Student: Which surface of the target does the binder cover?

Tutor: A mostly helical face, with a short loop, on a Lactobacillus transcriptional regulator. Every structure and binding outcome here is a prediction, with no measured affinity behind it.

Student: Here is the target: MKRAVFLHIESILRGYPRMNDYIKQRLNNKYYSLDDDKAISVLIEQQMVVKNCLVNSTEEDQQLIDSLYFHHDPNKTIDGVAMDLNISRSSLFYKRNKFMEAIRRGLGW

And the starting minibinder, our first parent sequence: SEEEESEEEEEELMKILEKIIKKAAKKIKKLKKKNPNDEDIKLADKILKYLKKNPDEDSIQYALALYLFLKAIESGNKNKRKFYKEILKQIQ

Here is the predicted structure of the unmutated complex.
């Protein structure tokens, strides 16, 4: 996976917990036109791909993605995350990269 | 105060959901006239009825997905039609 694509997917994952808020803010705009909003379709596509990949993942892999991106503790290292999940550092990167690749495929990138 | 703000927010979201559902219903009627036996239009109608009866925290995003599915059918966008079809099949 190219670095730019990887970083973009990381940005999507970091924003995932707030995507409903973003969508609601757009819909609550007084002059909003759903038919004219191309950004809403991108948000929904990204949200639905992430949701689908999570639903198709194990509970353990969901906890990994949650710890890395959704509820990231800025004081916790990668080794700390691996320890909390009782997996090796190399297993953590393998599982993360596998999930990121599923997202890429779901988006058609 | 926070509970009052949360209740007002939920009421606004239900109004938004109703607007999206009305737009989707209008598109379903239009598409049924052209292709009354289309399986994807039948699926869309089934999902619309489900969302009307079972509003929950995910209903707005599924209503938006339904609306975008109908737009993909209307515009002939096969990739987006297939994408949203698979998502909508999972709602039940």

The first variant of the binder is L13→F/Q61→I/Y67→D. L13 rests on target K24, Q61 grazes the surface near M48, and Y67 contacts L34 and hydrogen-bonds to D35.

Tutor: Computed binding drops sharply, and no reliable pose emerges. D67 would put an acid beside target D35, a plausible cause, though the swaps cannot be separated.

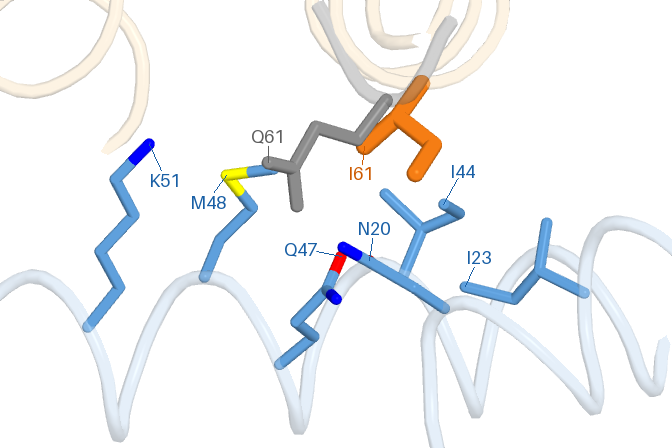
Q61→I near target I44, Q47 and M48, with the old side chain gray, the new one orange and target residues blue. These views use one predicted model apiece and draw its polar contacts as dashes; some don't hold up in repeat predictions, and the text doesn't count them.

Student: What about E9→Q/I16→R? In helix 1, E9 has no lasting contact and I16 lies against target L27.

Tutor: It is inferior by the score. R16 hydrogen-bonds to the target backbone at L27 and N29, but binder D58 loses its salt bridge to K51 and binder L64 leaves L27, perhaps outweighing that gain.

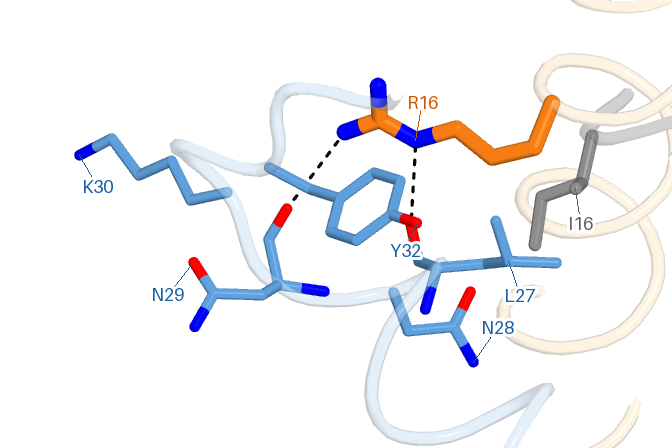
I16→R with target L27, N28 and N29.

Student: And L64→F/L68→A/F83→M? In helix 3, L64 meets target L27, L34, I40 and I44, and L68 meets S41 and I44. F83, in helix 4, covers E45 and V49.

Tutor: Together they are predicted to be harmless, with no gain either. The pose shifts: F64 keeps all but L27, A68 loses contact, and M83 retains V49. Binder L13 and I60 now cover L27, possibly compensating.

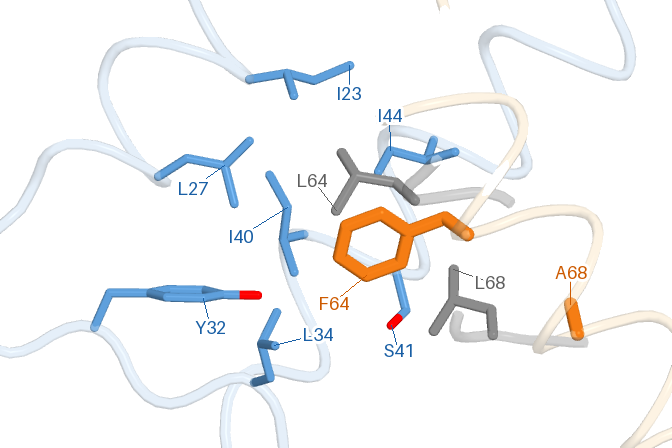
L64→F/L68→A with target L34, I40, S41 and I44.

Student: L64→V/K80→T/Y84→H? L64 fills that hydrophobic patch, K80 forms a salt bridge with target E45, and Y84 skims S41, I44 and E45.

Tutor: This comes out behind in the prediction, without a dependable pose. Shortening residue 64 and removing the charge at 80 could each contribute.

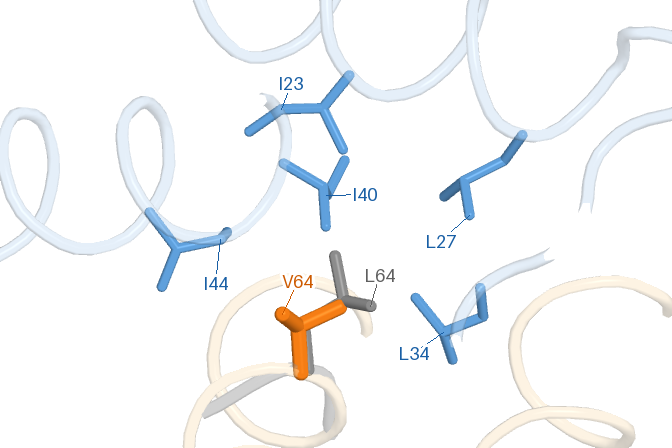
L64→V overlaid on the parent pose, near target L27, L34, I40 and I44.

Student: How about I16→R/K23→L/F83→K? I16 touches target L27, K23 pairs with D35, and F83 lies on E45 and V49.

Tutor: Computed binding is about level. R16 again bonds to the target backbone, and L23 makes no stable contact. New salt bridges, from K83 to target E45 and binder K71 to D35, may offset the lost one.

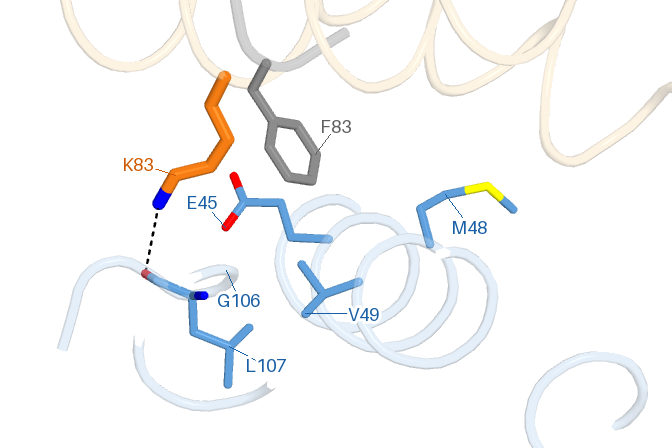
F83→K with target E45, V49 and L107.

Student: L64→I/K71→N/F83→N? L64 and F83 sit as before, and K71 hydrogen-bonds to the backbone of target D35.

Tutor: The prediction hardly moves, so the parent sequence stays. I64 keeps target L27 and I44, N71 only brushes D35, and N83 loses contact. The contacts don't explain why this costs so little.

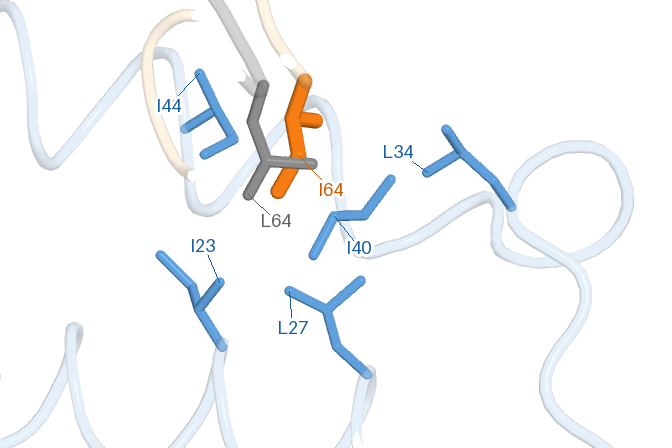
L64→I with target L27, L34, I40 and I44.

Student: What of E9→Q/I87→R? E9 has no partner, while I87 in helix 4 leans on target M48.

Tutor: This is predicted to bind more tightly and becomes the parent sequence. Q9 remains free. R87 keeps M48 and hydrogen-bonds to the backbone of target G106, while binder Y84 engages E45. Arginine may suit a spot where its stem can pack and its tip bond, though neither swap appears alone.

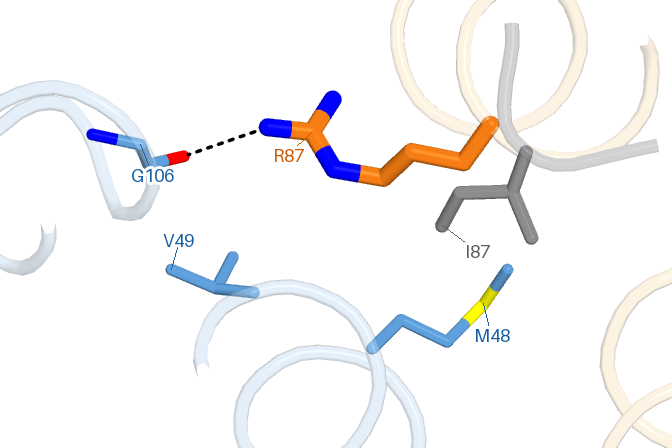
I87→R with target M48, V49 and G106.

Student: Y67→H/L68→T/F83→W? Y67 contacts target L34 and D35, L68 contacts S41 and I44, and F83 contacts E45 and V49.

Tutor: It falls far behind in the prediction. H67 keeps both partners and W83 adds target M48 and G106, but T68 leaves I44, and binder K80 and Y84 lose E45. The larger ring may crowd out those neighbours.

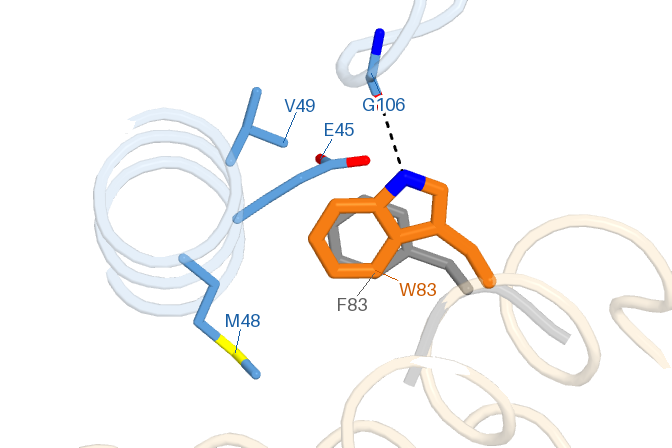
F83→W with target E45, M48, V49 and G106.

Student: And I16→R/A65→Q? I16 sits on target L27, and A65 in helix 3 on M48.

Tutor: It is predicted to bind much more weakly. No trustworthy pose results, so there are no contacts to explain why.

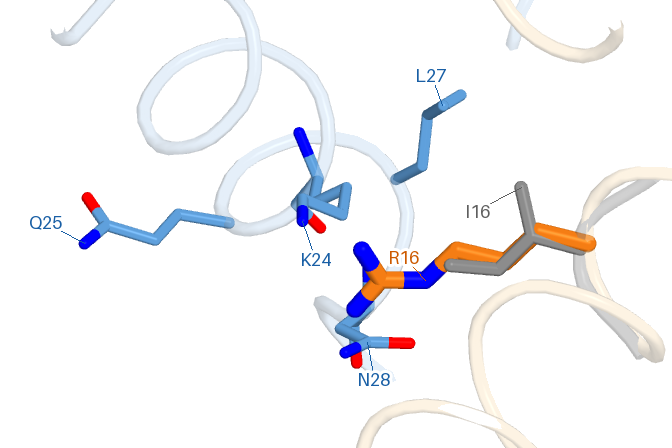
I16→R overlaid on the parent pose, near target K24, L27 and N28.

Student: E12→N/I16→R/Y50→M? E12 hydrogen-bonds to target N28, I16 touches L27, and Y50 in helix 2 has no steady partner.

Tutor: Computed binding goes up, and all three carry forward. R16 bonds to the target backbone at L27, N29 and K30, N12 just grazes N28, and M50 stays free. Arginine suits a loop's exposed carbonyls, but its mixed results suggest that any benefit depends on the surrounding sequence.

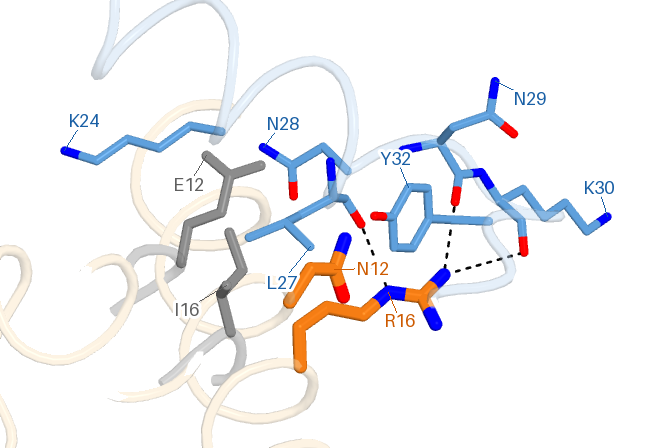
I16→R/E12→N with target L27, N28, N29 and K30.

Student: What about A65→Q/K85→F? A65 touches target M48, and K85 in helix 4 makes no regular contact.

Tutor: The pair is predicted to be helpful and joins the parent sequence. Q65 keeps M48, F85 stays off the target, and binder R16 and R87 gain Y32 and N52. R16 and Q65 fared badly together earlier, so context apparently matters again.

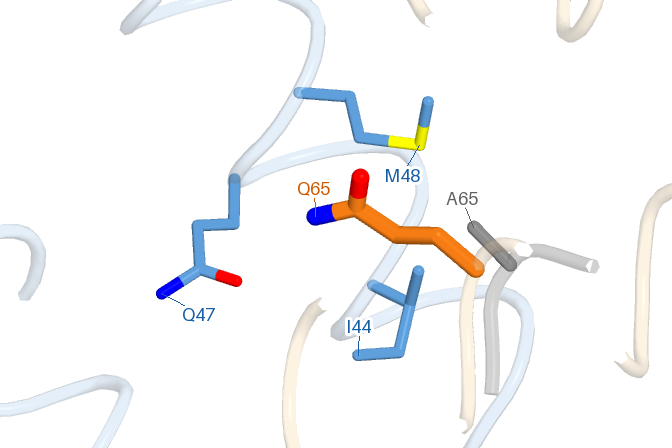
A65→Q with target I44, Q47 and M48.

Student: E5→F/Q61→V/I91→V? E5, in a loop, has no partner. Q61 skims target N20, I44 and Q47, and I91 skims K51.

Tutor: It is superior by the score, giving a new parent sequence. F5 lies on target K24 and Q25, V61 meets I23, and V91 still only skims K51. Added nonpolar packing at two sites is a likely reason.

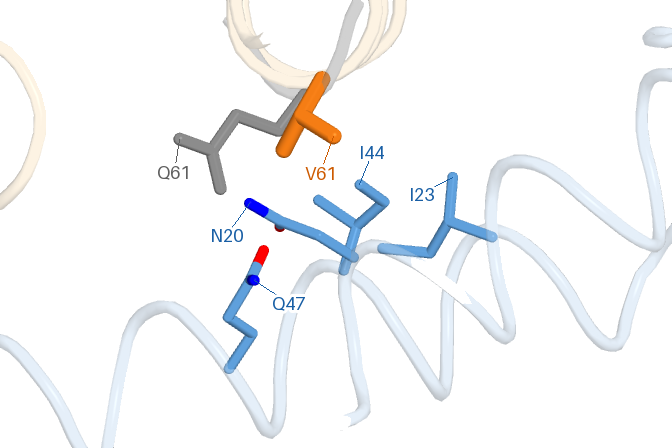
Q61→V with target N20, I23, I44 and Q47.

Student: Q9→L/F83→L? Q9 now rests on target N28, and F83 on E45, M48 and V49.

Tutor: Computed binding goes down steeply. Both leucines keep those partners, but binder F5, L13 and R16 lose packing on Q25, N28 and L27. That loosening may matter, though its source is unclear.

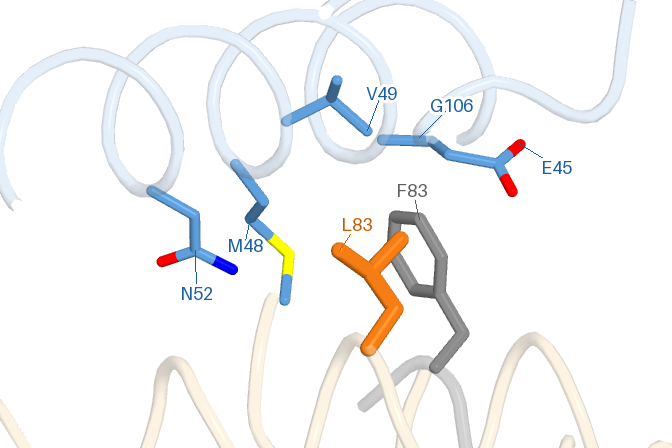
F83→L with target E45, M48 and V49.

Student: And E3→K/L64→R? E3, in a loop, sits against the like-charged target D21. L64 touches L34, I40 and I44.

Tutor: This is far inferior by the score, and the pose is uncertain. Pushing a charge into the hydrophobic patch probably costs more than any relief near D21.

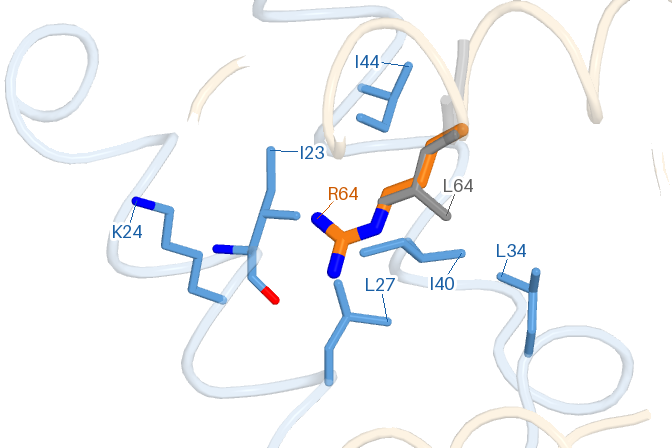
L64→R overlaid on the parent pose, near target L34, I40 and I44.

Student: E3→R/K80→E/L88→F? E3 adjoins target D21, K80 pairs with E45, and L88 touches M48.

Tutor: The set is predicted to be very harmful, leaving no credible pose. E80 could repel target E45, and F88 might crowd M48. Both variants with a positive residue 3 do badly, so that swap is suspect too.

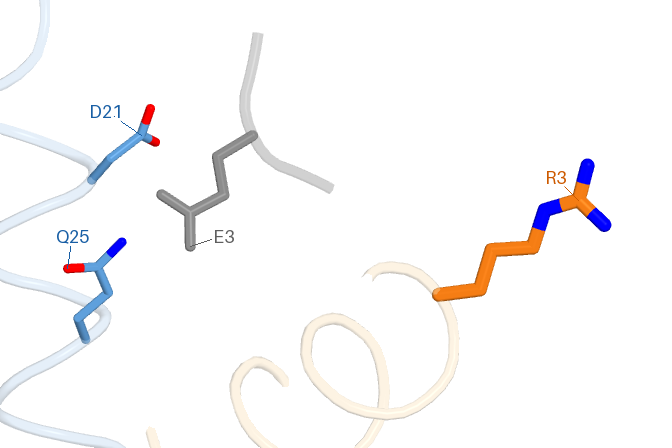
E3→R overlaid on the parent pose, near target D21 and Q25.

Student: N12→Q/R87→L? N12 now hydrogen-bonds to target N28, and R87 lies across M48 and N52.

Tutor: Predicted binding is much weaker. Q12 loses the bond. L87 keeps both partners, but binder F83 leaves M48 and binder Q90 leaves V55. Asparagine's shorter length and arginine's reach may both matter.

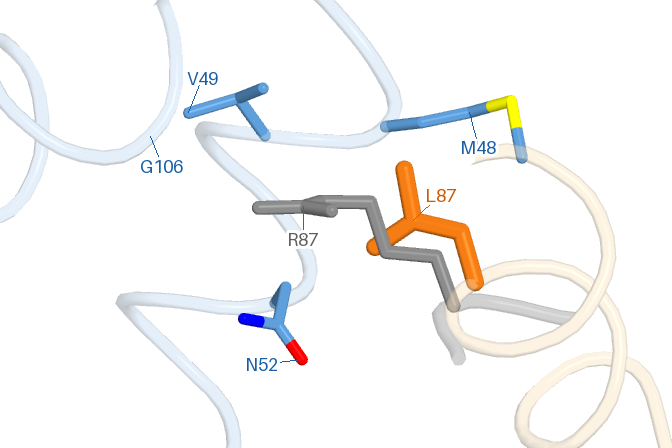
R87→L with target M48, V49 and N52.

Student: L13→S/E57→K? L13 spans target K24, L27 and N28, and E57, in a loop, has a backbone hydrogen bond with K24.

Tutor: Computed binding goes down. S13 trades its packing for a hydrogen bond to N28, K57 scarcely reaches K24, and binder F5 loses both partners. Serine is probably too small, and lysine may repel target K24.

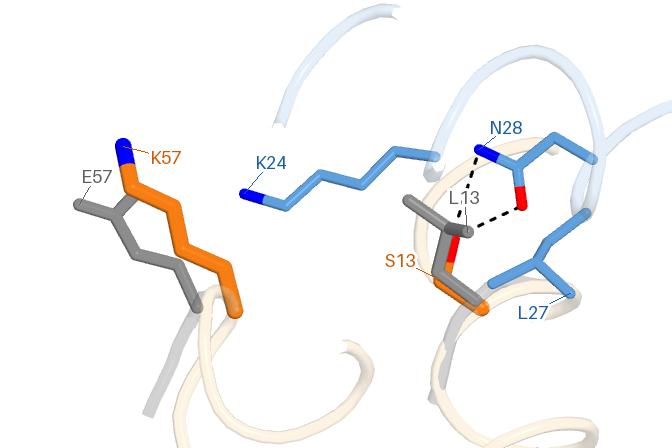
L13→S/E57→K with target K24, L27 and N28.

Student: F5→Y/Q65→L/F83→V? F5 covers target K24 and Q25, Q65 touches M48, and F83 spans E45, M48 and V49.

Tutor: It comes out well behind in the prediction. Y5 loses contact, L65 and V83 touch only M48, and binder K80 loses its salt bridge to E45. Thinner packing in both regions is a plausible cause.

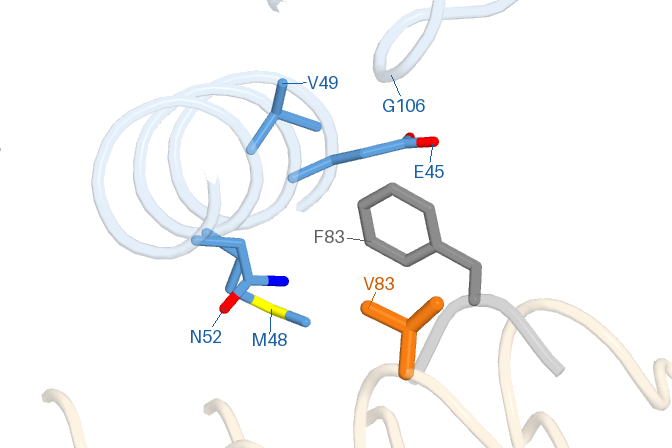
F83→V with target E45, M48 and V49.

Student: Which design is best overall?

Tutor: The one completed by E5→F/Q61→V/I91→V. It is predicted to bind far more tightly than the start, with a confidently modelled interface.

Its sequence is: SEEEFSEEQEENLMKRLEKIIKKAAKKIKKLKKKNPNDEDIKLADKILKMLKKNPDEDSIVYALQLYLFLKAIESGNKNKRKFYFERLKQVQ

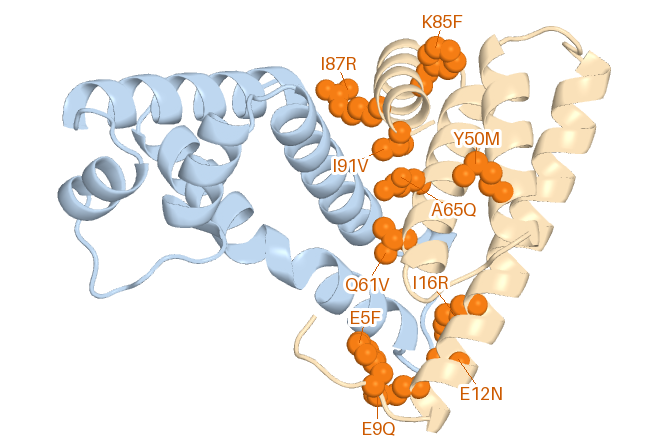
The final complex, target pale blue and binder pale orange, with side chains that differ from the start as orange spheres.

Student: So what does this target want from a binder?

Tutor: Swaps come in groups, so single positions remain inferences. The predictions favor a hydrophobic centre, with binder L64 and L68 on the target patch of L34, I40 and I44, and V61 on I23. Position 64 tolerates isoleucine or phenylalanine, whereas the valine and arginine variants suffer.

On one flank, they favor binder F5 and L13 packing around target K24, N12 bonding to N28, and, in the right context, R16 reaching the loop backbone. On the other, binder Q65, F83, Y84, R87 and L88 surround target M48. F83 is replaceable early on, but every later variant that changes it falls far behind.

The target's acids are met by positive or hydrogen-bonding side chains: binder K23, Y67 and K71 at D35, and K80 and Y84 at E45. The predictions argue against acids at binder 67 or 80, charge at 64, a small residue at 13, and assuming that a swap behaves alike in every parent sequence.